Designing a nanobody against a bacterial BMC domain protein

The target was a bacterial protein containing a BMC domain, the fold that builds the shells of bacterial microcompartments. The site was a largely helical surface bordered by loops, mixing charged and nonpolar side chains.

Target sequence: MIELTSIAKGIYATDMMIKAANIEVVSATPVCPGKYIAIIQGDVAAVESSINAGVRASEEYLVDSFILANVHPAVFPAITATTLPDGSGALGVMESFSMASMIMAADAALKTAEIQALELRLGSGLGGKAYFTFTGDVAAVNEAVEAGKVMAMEKGLLVDVAIMPSPAKKLWQALF

Starting nanobody, 112 residues: EVQLVESGGGLVQAGGSLRLSCVASGITLGEWATAWYRQPPGNERDWVATIYDDKTVYADSVKGRFTVSRDNAKNTLYLQMNSLEPEDTATYYCWDRGNEIWGQGTLVTVSS

Predicted starting complex, target first:
Amino acid sequence: MIELTSIAKGIYATDMMIKAANIEVVSATPVCPGKYIAIIQGDVAAVESSINAGVRASEEYLVDSFILANVHPAVFPAITATTLPDGSGALGVMESFSMASMIMAADAALKTAEIQALELRLGSGLGGKAYFTFTGDVAAVNEAVEAGKVMAMEKGLLVDVAIMPSPAKKLWQALF
Amino acid sequence: EVQLVESGGGLVQAGGSLRLSCVASGITLGEWATAWYRQPPGNERDWVATIYDDKTVYADSVKGRFTVSRDNAKNTLYLQMNSLEPEDTATYYCWDRGNEIWGQGTLVTVSS
């Protein structure tokens, strides 16, 4: 992922990333307030080459870049779409000021606990924040939250967490 | 065969200590998380402790009393349990996230 303070430079940097190696674009979009993100996936070497090209093309507008190796496969669908829950489990929510820390926390949660990712929202309409929603057994949701907190707390950017062991049926209907 | 085998459970008095082991065979521990869960008699399974990427996390109820560790050379997960309380009475299970398998469990009974 790369994050920039310029939309025009962000679009240009994304083109350079696409041309540098065989990668897939997961997301490439403006985010509030006035920033741009580009998220790619592929082989580790391809991702490294593309991110390096994107960082160089970003120049002084680069806010952040990061590479996460062997990302849990469920992270990518959660970024692009909302998964519908069956409504039978606990609900977990994590919120962070940093899109990078939220992705790292979501990956850690999915790699540690038997949970289903529902939504990983990055910056759009959120004042530059991100959140991750997930479901599973209460024990699994508790484990996921603690694992994700460790990753988010390393960056000091966690806003809040919520665990609902038995969410109301109307809540499931309102959110998904 | 792929399996996790827990050992080290037993009867202990309150305030005592036990060390649980979970030996993996047919798989390699280490890439994803490995965890201890427990199921108290007649209750739902609870999460206890997890090790992932050399980091450890604990449920609030055991923090400061229990320590999880992993020896990758021996393909073994450990749980050191100190200052045991009657509420710690449960069957303790080893869980490997990467291979999505559970052990058979080892019973820990803490008497008052």
């Amino acid at each position: 992922m790369i994050e920039l303070t310029s939309i025009a430079k962000g679009i240009y940097a994304t083109d350079m990333m696409i041309k540098a190696a065989n990668i897939e674009v997961v997301s490439a979009t403006p985010v509030c307030p006035g920033k741009y993100i580009a998220i790619i996936q592929g082989d580790v070497a391809a991702v490294e080459s593309s991110i390096n090209a994107g960082v160089r093309a970003s120049e002084e507008y680069l806010v952040d870049s990061f590479i996460l190796a062997n990302v849990h496969p469920a992270v990518f669908p959660a970024i692009t779409a909302t998964t519908l829950p069956d409504g039978s489990g606990a609900l977990g929510v994590m919120e962070s000021f940093s899109m990078a820390s939220m992705i790292m926390a979501a990956d850690a949660a999915l790699k540690t606990a038997e949970i289903q990712a529902l939504e990983l929202r990055l910056g759009s309409g959120l004042g530059g924040k991100a959140y991750f929603t997930f479901t599973g057994d209460v024990a699994a949701v508790n484990e996921a939250v603690e694992a994700g907190k460790v990753m988010a707390m390393e960056k000091g950017l966690l806003v809040d967490v919520a665990i609902m062991p038995s969410p109301a049926k109307k809540l499931w209907q309102a959110l998904f | 065969e792929v399996q996790l085998v827990e050992s080290g459970g037993g009867l202990v008095q309150a305030g005592g200590s036990l060390r649980l082991s979970c030996v993996a065979s047919g798989i390699t521990l280490g890439e994803w998380a490995t965890a201890w869960y427990r199921q108290p008699p007649g209750n739902e399974r609870d999460w206890v402790a997890t090790i992932y990427d050399d980091k450890t996390v604990y449920a609030d109820s055991v923090k400061g009393r229990f320590t999880v560790s992993r020896d990758n050379a021996k393909n073994t997960l450990y749980l050191q349990m100190n200052s045991l309380e009657p509420e710690d009475t449960a069957t303790y299970y080893c869980w490997d996230r990467g291979n999505e398998i559970w052990g058979q469990g080892t019973l820990v009974t803490v008497s008052s």

Both chains are numbered sequentially, without an antibody numbering scheme. All structures and binding effects here were computed rather than measured, and may be mistaken. Each mutant was built on, and compared with, the best design so far, called the incumbent.

Mutant 1. Ala33Lys altered the nanobody's CDR1, where alanine made a backbone-to-backbone hydrogen bond with target Lys111 and touched Thr112. The mutation sharply lowered predicted affinity. No reliable binding arrangement emerged. A long, positive side chain probably lacked room so close to the target's backbone.

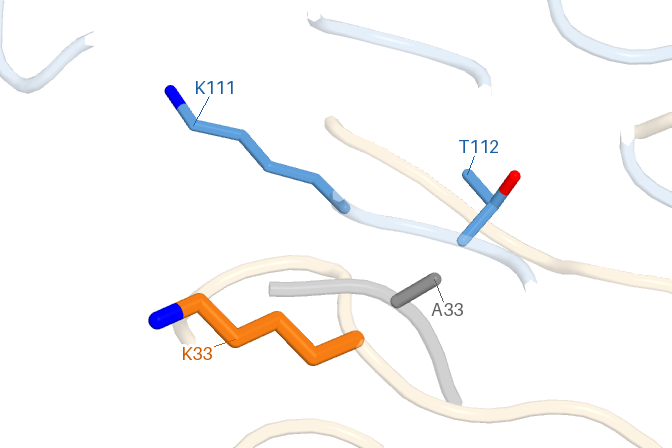
Ala33Lys overlaid on the incumbent's pose near Lys111 and Thr112, with the old side chain gray, the new one orange and target residues blue. In every panel, a dashed line is a polar contact in that particular model; the discussion ignores those that don't recur across predictions.

Mutant 2. Tyr52His replaced a CDR2 ring that lay against target Ala108, Lys111 and Thr112. The outcome was a binder predicted to be much looser than the incumbent. Its placement was uncertain, and the more polar histidine may have suited this patch of methyl and methylene groups poorly.

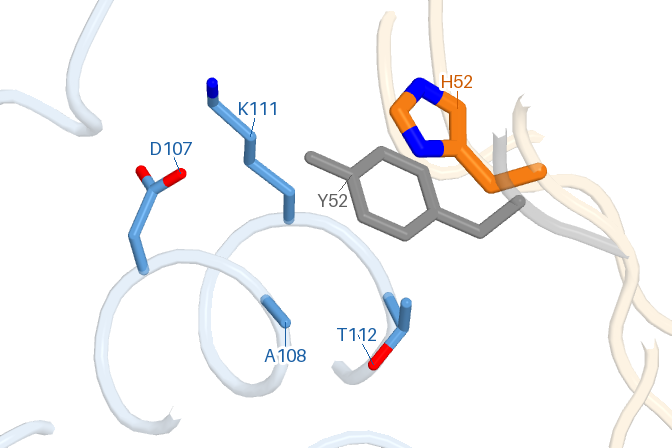
Tyr52His overlaid on the incumbent's pose, with target Ala108, Lys111 and Thr112.

Mutant 3. Arg97Ser changed a CDR3 arginine that hydrogen-bonded to the backbone of target Leu110 and Ala113 and rested along Lys111, Thr112 and Ala113. This gave a large predicted loss of affinity. The complex could not be modelled with confidence, plausibly because serine was too short to reach that stretch.

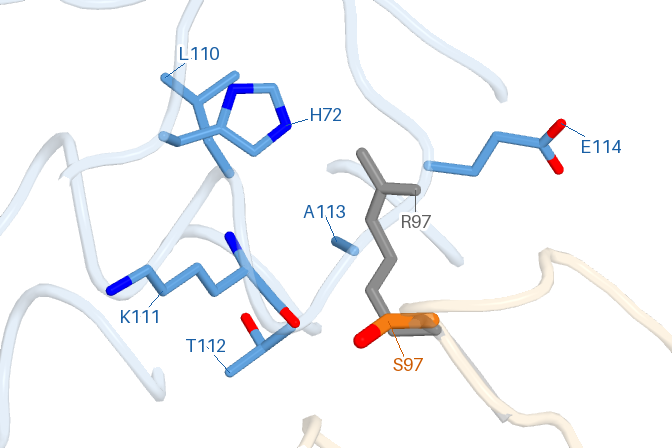
Arg97Ser overlaid on the incumbent's pose, beside target Leu110 through Glu114.

Mutant 4. Trp32Gly, Ala33Val and Arg97Asn came together. CDR1's Trp32 had touched target His72 and Lys111, while Ala33 and Arg97 made the backbone hydrogen bonds already described. Given these mutations, the nanobody was expected to bind far worse. No dependable pose remained. All three affected residues around target Lys111, so the blame could not be divided.

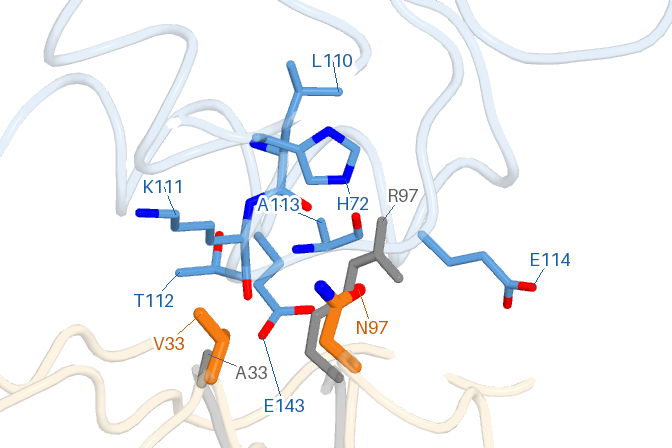
Arg97Asn and Ala33Val overlaid on the incumbent's pose, near target Lys111, Thr112 and Ala113.

Mutant 5. Tyr52Arg, Tyr58Glu and Arg97Val changed the two residues lying against target Lys111 and Thr112 from CDR2 and CDR3, plus a CDR2 tyrosine that only grazed Glu146. Together they cut predicted affinity steeply. With no trustworthy model of the complex, charge repulsion and lost reach both remained possible causes.

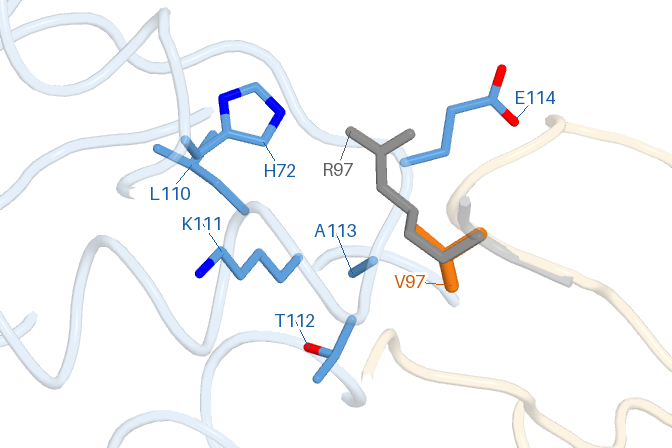
Arg97Val overlaid on the incumbent's pose, beside target Leu110 through Glu114.

Mutant 6. Tyr52Arg was tried alone, replacing the ring against target Ala108, Lys111 and Thr112. The modelled binder was looser than the incumbent, though less drastically than the preceding triple mutant. Its pose was again doubtful. Arginine probably fitted badly on a fairly nonpolar patch beside the target's positive lysine.

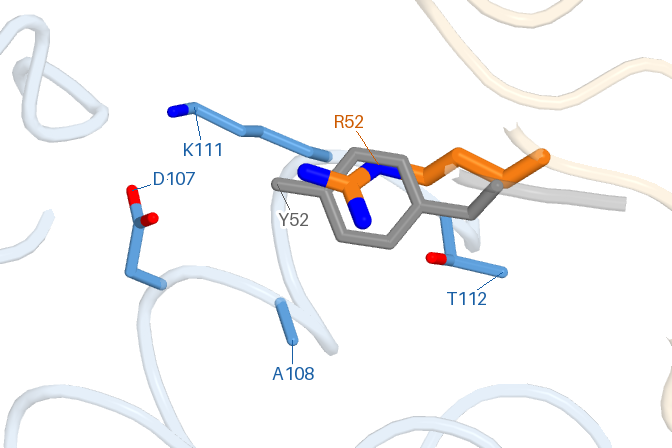
Tyr52Arg with target Asp107, Ala108, Lys111 and Thr112.

Mutant 7. Arg97Asn was also tried alone, removing the arginine bonded to the backbone of target Leu110 and Ala113. The prediction was a large loss of affinity, with no well-defined complex. Asparagine can donate hydrogen bonds, so its poor showing, like serine's, suggested that length mattered here.

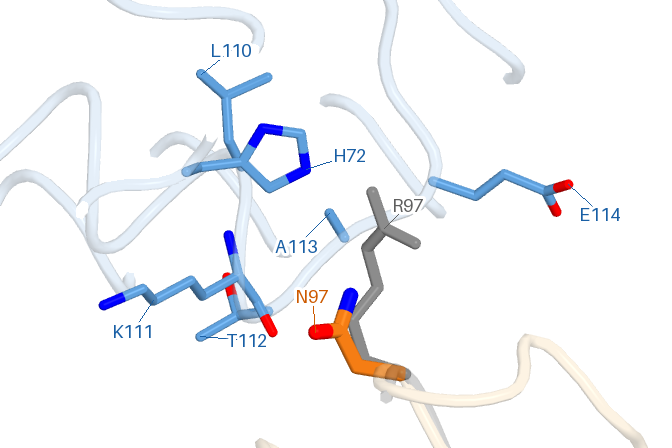
Arg97Asn overlaid on the incumbent's pose, beside target Leu110 through Glu114.

Mutant 8. Val57Ile added one carbon to a CDR2 residue touching target Glu146 and Val150. With it, the nanobody was predicted to bind better, and this mutant became the incumbent. Isoleucine kept those contacts and reached Ala147, probably covering the helix more fully. The gain came despite losses elsewhere: the nanobody's Ala33 lost its hydrogen bond to Lys111, its Thr50 left Thr112, and its Tyr52 left Ala108.

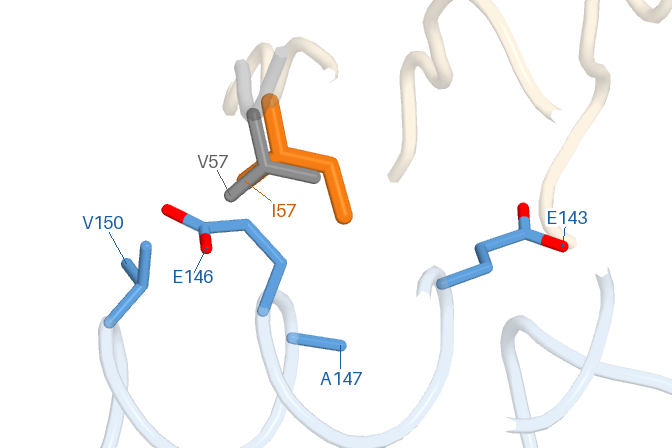
Val57Ile with target Glu143, Glu146, Ala147 and Val150.

Mutant 9. Tyr52Leu replaced the ring that now touched target Lys111 and Thr112. The mutation raised predicted affinity and was carried forward with Ile57. Leucine instead met target Met151, as did the nanobody's Lys55. The Ala33 backbone bond returned, and the nanobody's Asp60 no longer sat close to the like-charged target Glu146. Set beside histidine and arginine, leucine suggested that position 52 needed hydrophobic character but no ring.

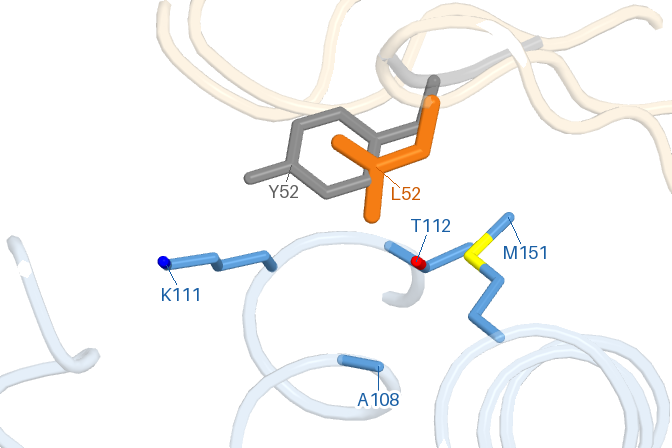
Tyr52Leu with target Ala108, Lys111, Thr112 and Met151.

Mutant 10. Trp32Tyr, Lys55Ile and Ile57Asn were combined. The tryptophan had touched target His72 and Lys111, the lysine Met151, and the isoleucine Glu146, Ala147 and Val150. The result was a binder modelled as far looser than the incumbent, without a credible pose. Putting polar asparagine against alanine and valine was a plausible cause, but no mutation was isolated.

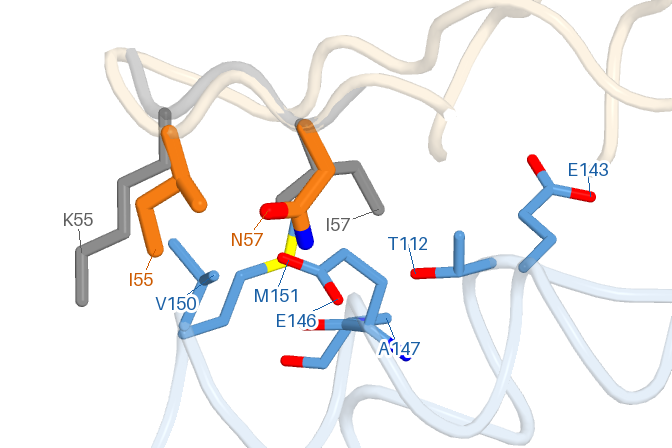
Ile57Asn and Lys55Ile overlaid on the incumbent's pose, near target Glu146, Ala147, Val150 and Met151.

Mutant 11. Tyr58Arg changed the CDR2 residue that brushed target Glu146. Predicted affinity stayed about level, and the incumbent was retained. Arginine likewise made only glancing contact with Glu146. The position was probably too peripheral for the opposite charges to help.

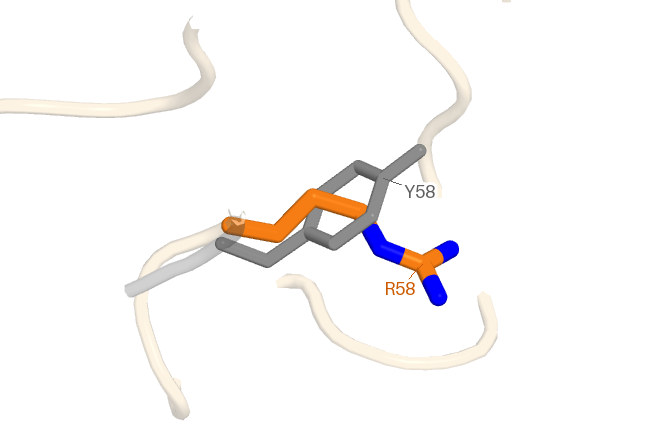
Tyr58Arg, with no target residue close enough to be drawn.

Mutant 12. Ala33Pro, Tyr58Gln and Arg97Asp altered the backbone partner of target Lys111, the marginal neighbour of Glu146, and the arginine along Leu110 to Ala113. So changed, the nanobody was expected to bind much worse, and it could not be placed reliably. Proline lacks a backbone amide hydrogen, and aspartate is short and repelled by backbone carbonyls. Either could have contributed.

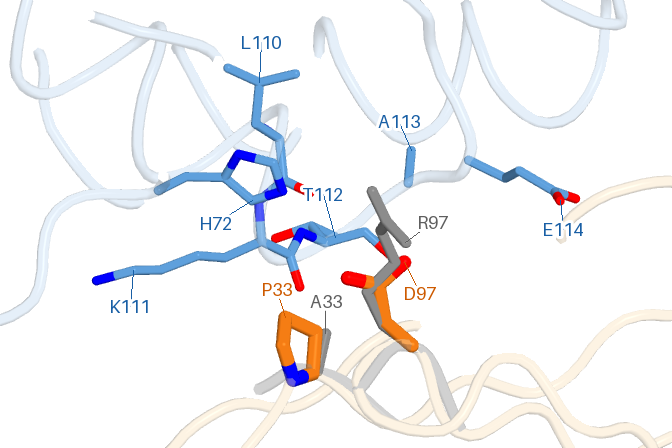
Arg97Asp and Ala33Pro overlaid on the incumbent's pose, near target Leu110 through Glu114.

Mutant 13. Ala33Gln, Trp95Lys and Arg97Ala changed those same backbone-binding positions, along with a CDR3 tryptophan resting on target Glu114. The combination greatly lowered predicted affinity and left the pose unresolved. Enlarging residue 33 and shortening residue 97 both resembled earlier harmful single mutations, so little could be learned about position 95.

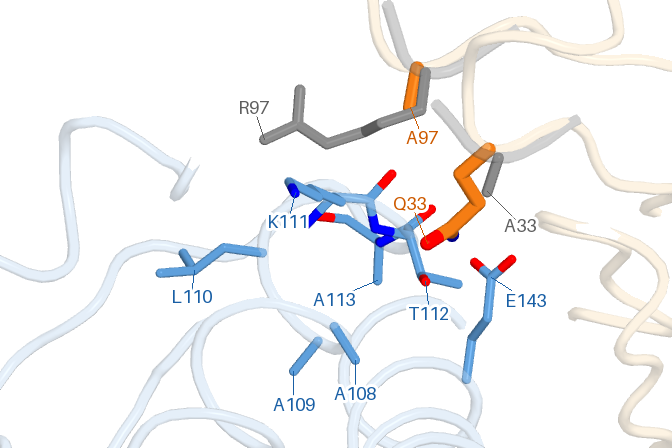
Arg97Ala and Ala33Gln overlaid on the incumbent's pose, near target Ala108 through Ala113.

Mutant 14. Ala33Gly, Asp53Glu and Arg97Lys came as a set. Ala33 had bonded to target Lys111 and touched Thr112, CDR2's Asp53 had no lasting contact, and Arg97 had bonded to the backbone of Leu110 and Ala113. The resulting binder was predicted to be tighter, and it became the incumbent with all three mutations. Gly33 kept the backbone bond but left Thr112, and Glu53 reached Met151. Lys97 lay along Lys111 and Thr112 without arginine's hydrogen bonds, which were evidently dispensable in this setting. The nanobody's Trp95 gained a hydrogen bond to the Thr112 backbone, its Trp32 reached Pro73, and its framework Tyr37 reached Ala140. Meanwhile its Trp47 left Asn142, and its Lys63 lost a salt bridge with Glu146. The interface may have settled into a better fit, but no single mutation could be credited.

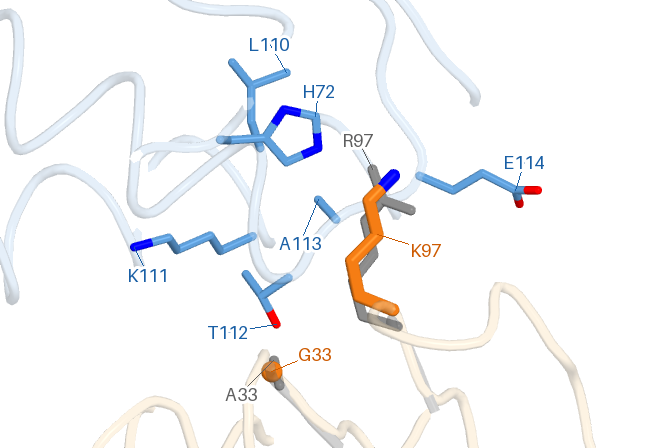
Arg97Lys and Ala33Gly with target His72 and Leu110 through Glu114.

Mutant 15. Trp32Leu replaced the CDR1 ring now touching target His72, Pro73 and Lys111. Predicted affinity was roughly unchanged, so the incumbent stayed. Leucine kept only the Lys111 contact, suggesting that reaching His72 and Pro73 added little.

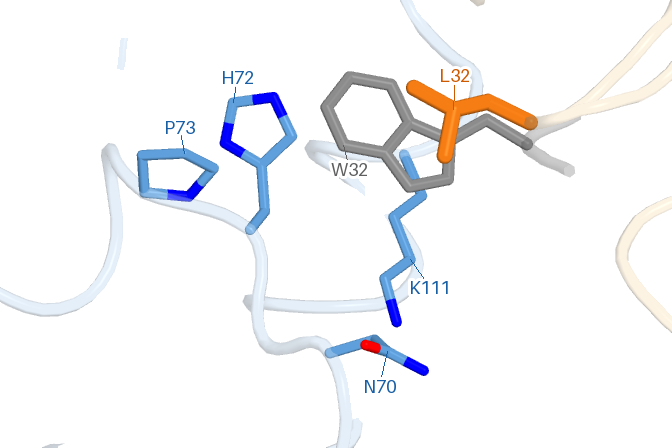
Trp32Leu with target Asn70, His72, Pro73 and Lys111.

Mutant 16. Leu52Asp, Glu53Gly and Ile57Val all fell in CDR2. In this incumbent, Leu52 touched target Ala108, Thr112 and Met151, Glu53 touched Met151, and Ile57 touched Glu146, Ala147 and Val150. Given these mutations, the nanobody was predicted to bind far worse, and no convincing complex was found. Valine had supported a pose in the starting design, so burying aspartate on a nonpolar patch was a likelier cause, although it was not tested alone.

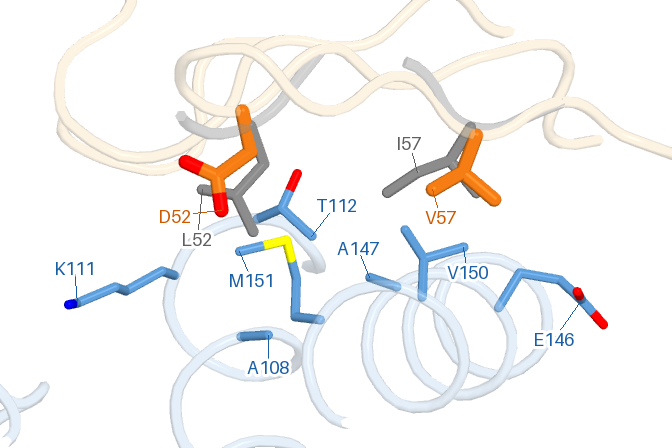
Leu52Asp and Ile57Val overlaid on the incumbent's pose, near target Ala108, Thr112, Val150 and Met151.

The best design overall was mutant 14, carrying Ala33Gly, Tyr52Leu, Asp53Glu, Val57Ile and Arg97Lys. It was predicted to bind far better than the starting nanobody, with a confidently modelled interface.

Final sequence: EVQLVESGGGLVQAGGSLRLSCVASGITLGEWGTAWYRQPPGNERDWVATILEDKTIYADSVKGRFTVSRDNAKNTLYLQMNSLEPEDTATYYCWDKGNEIWGQGTLVTVSS

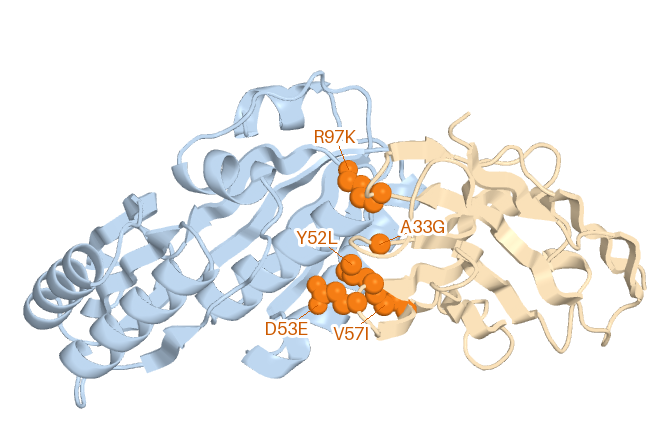
The whole final complex, with the target pale blue, the nanobody pale orange and side chains that differ from the start as orange spheres.

The predictions favored a binder that held two parts of this target. Around target Lys111 and Thr112, they favored a tiny residue at nanobody position 33, glycine or alanine, bonding backbone to backbone, and a long, positive one at 97, lysine or arginine. Trp95 added a backbone hydrogen bond there, while position 32 accepted tryptophan or leucine.

Toward target Ala147, Val150 and Met151, the predictions favored aliphatic side chains, Leu52 and Ile57, with Glu53 and Lys55 also lying against Met151. The nanobody's Tyr37 and Thr50 hydrogen-bonded to target Glu143, and its Trp47 covered the same helix, but these three were never varied. Position 58 appeared to matter little. The changes to avoid, as predicted, were a larger residue at 33, a short one at 97, and a strongly polar or charged one at 52, with weaker evidence against polarity at 57.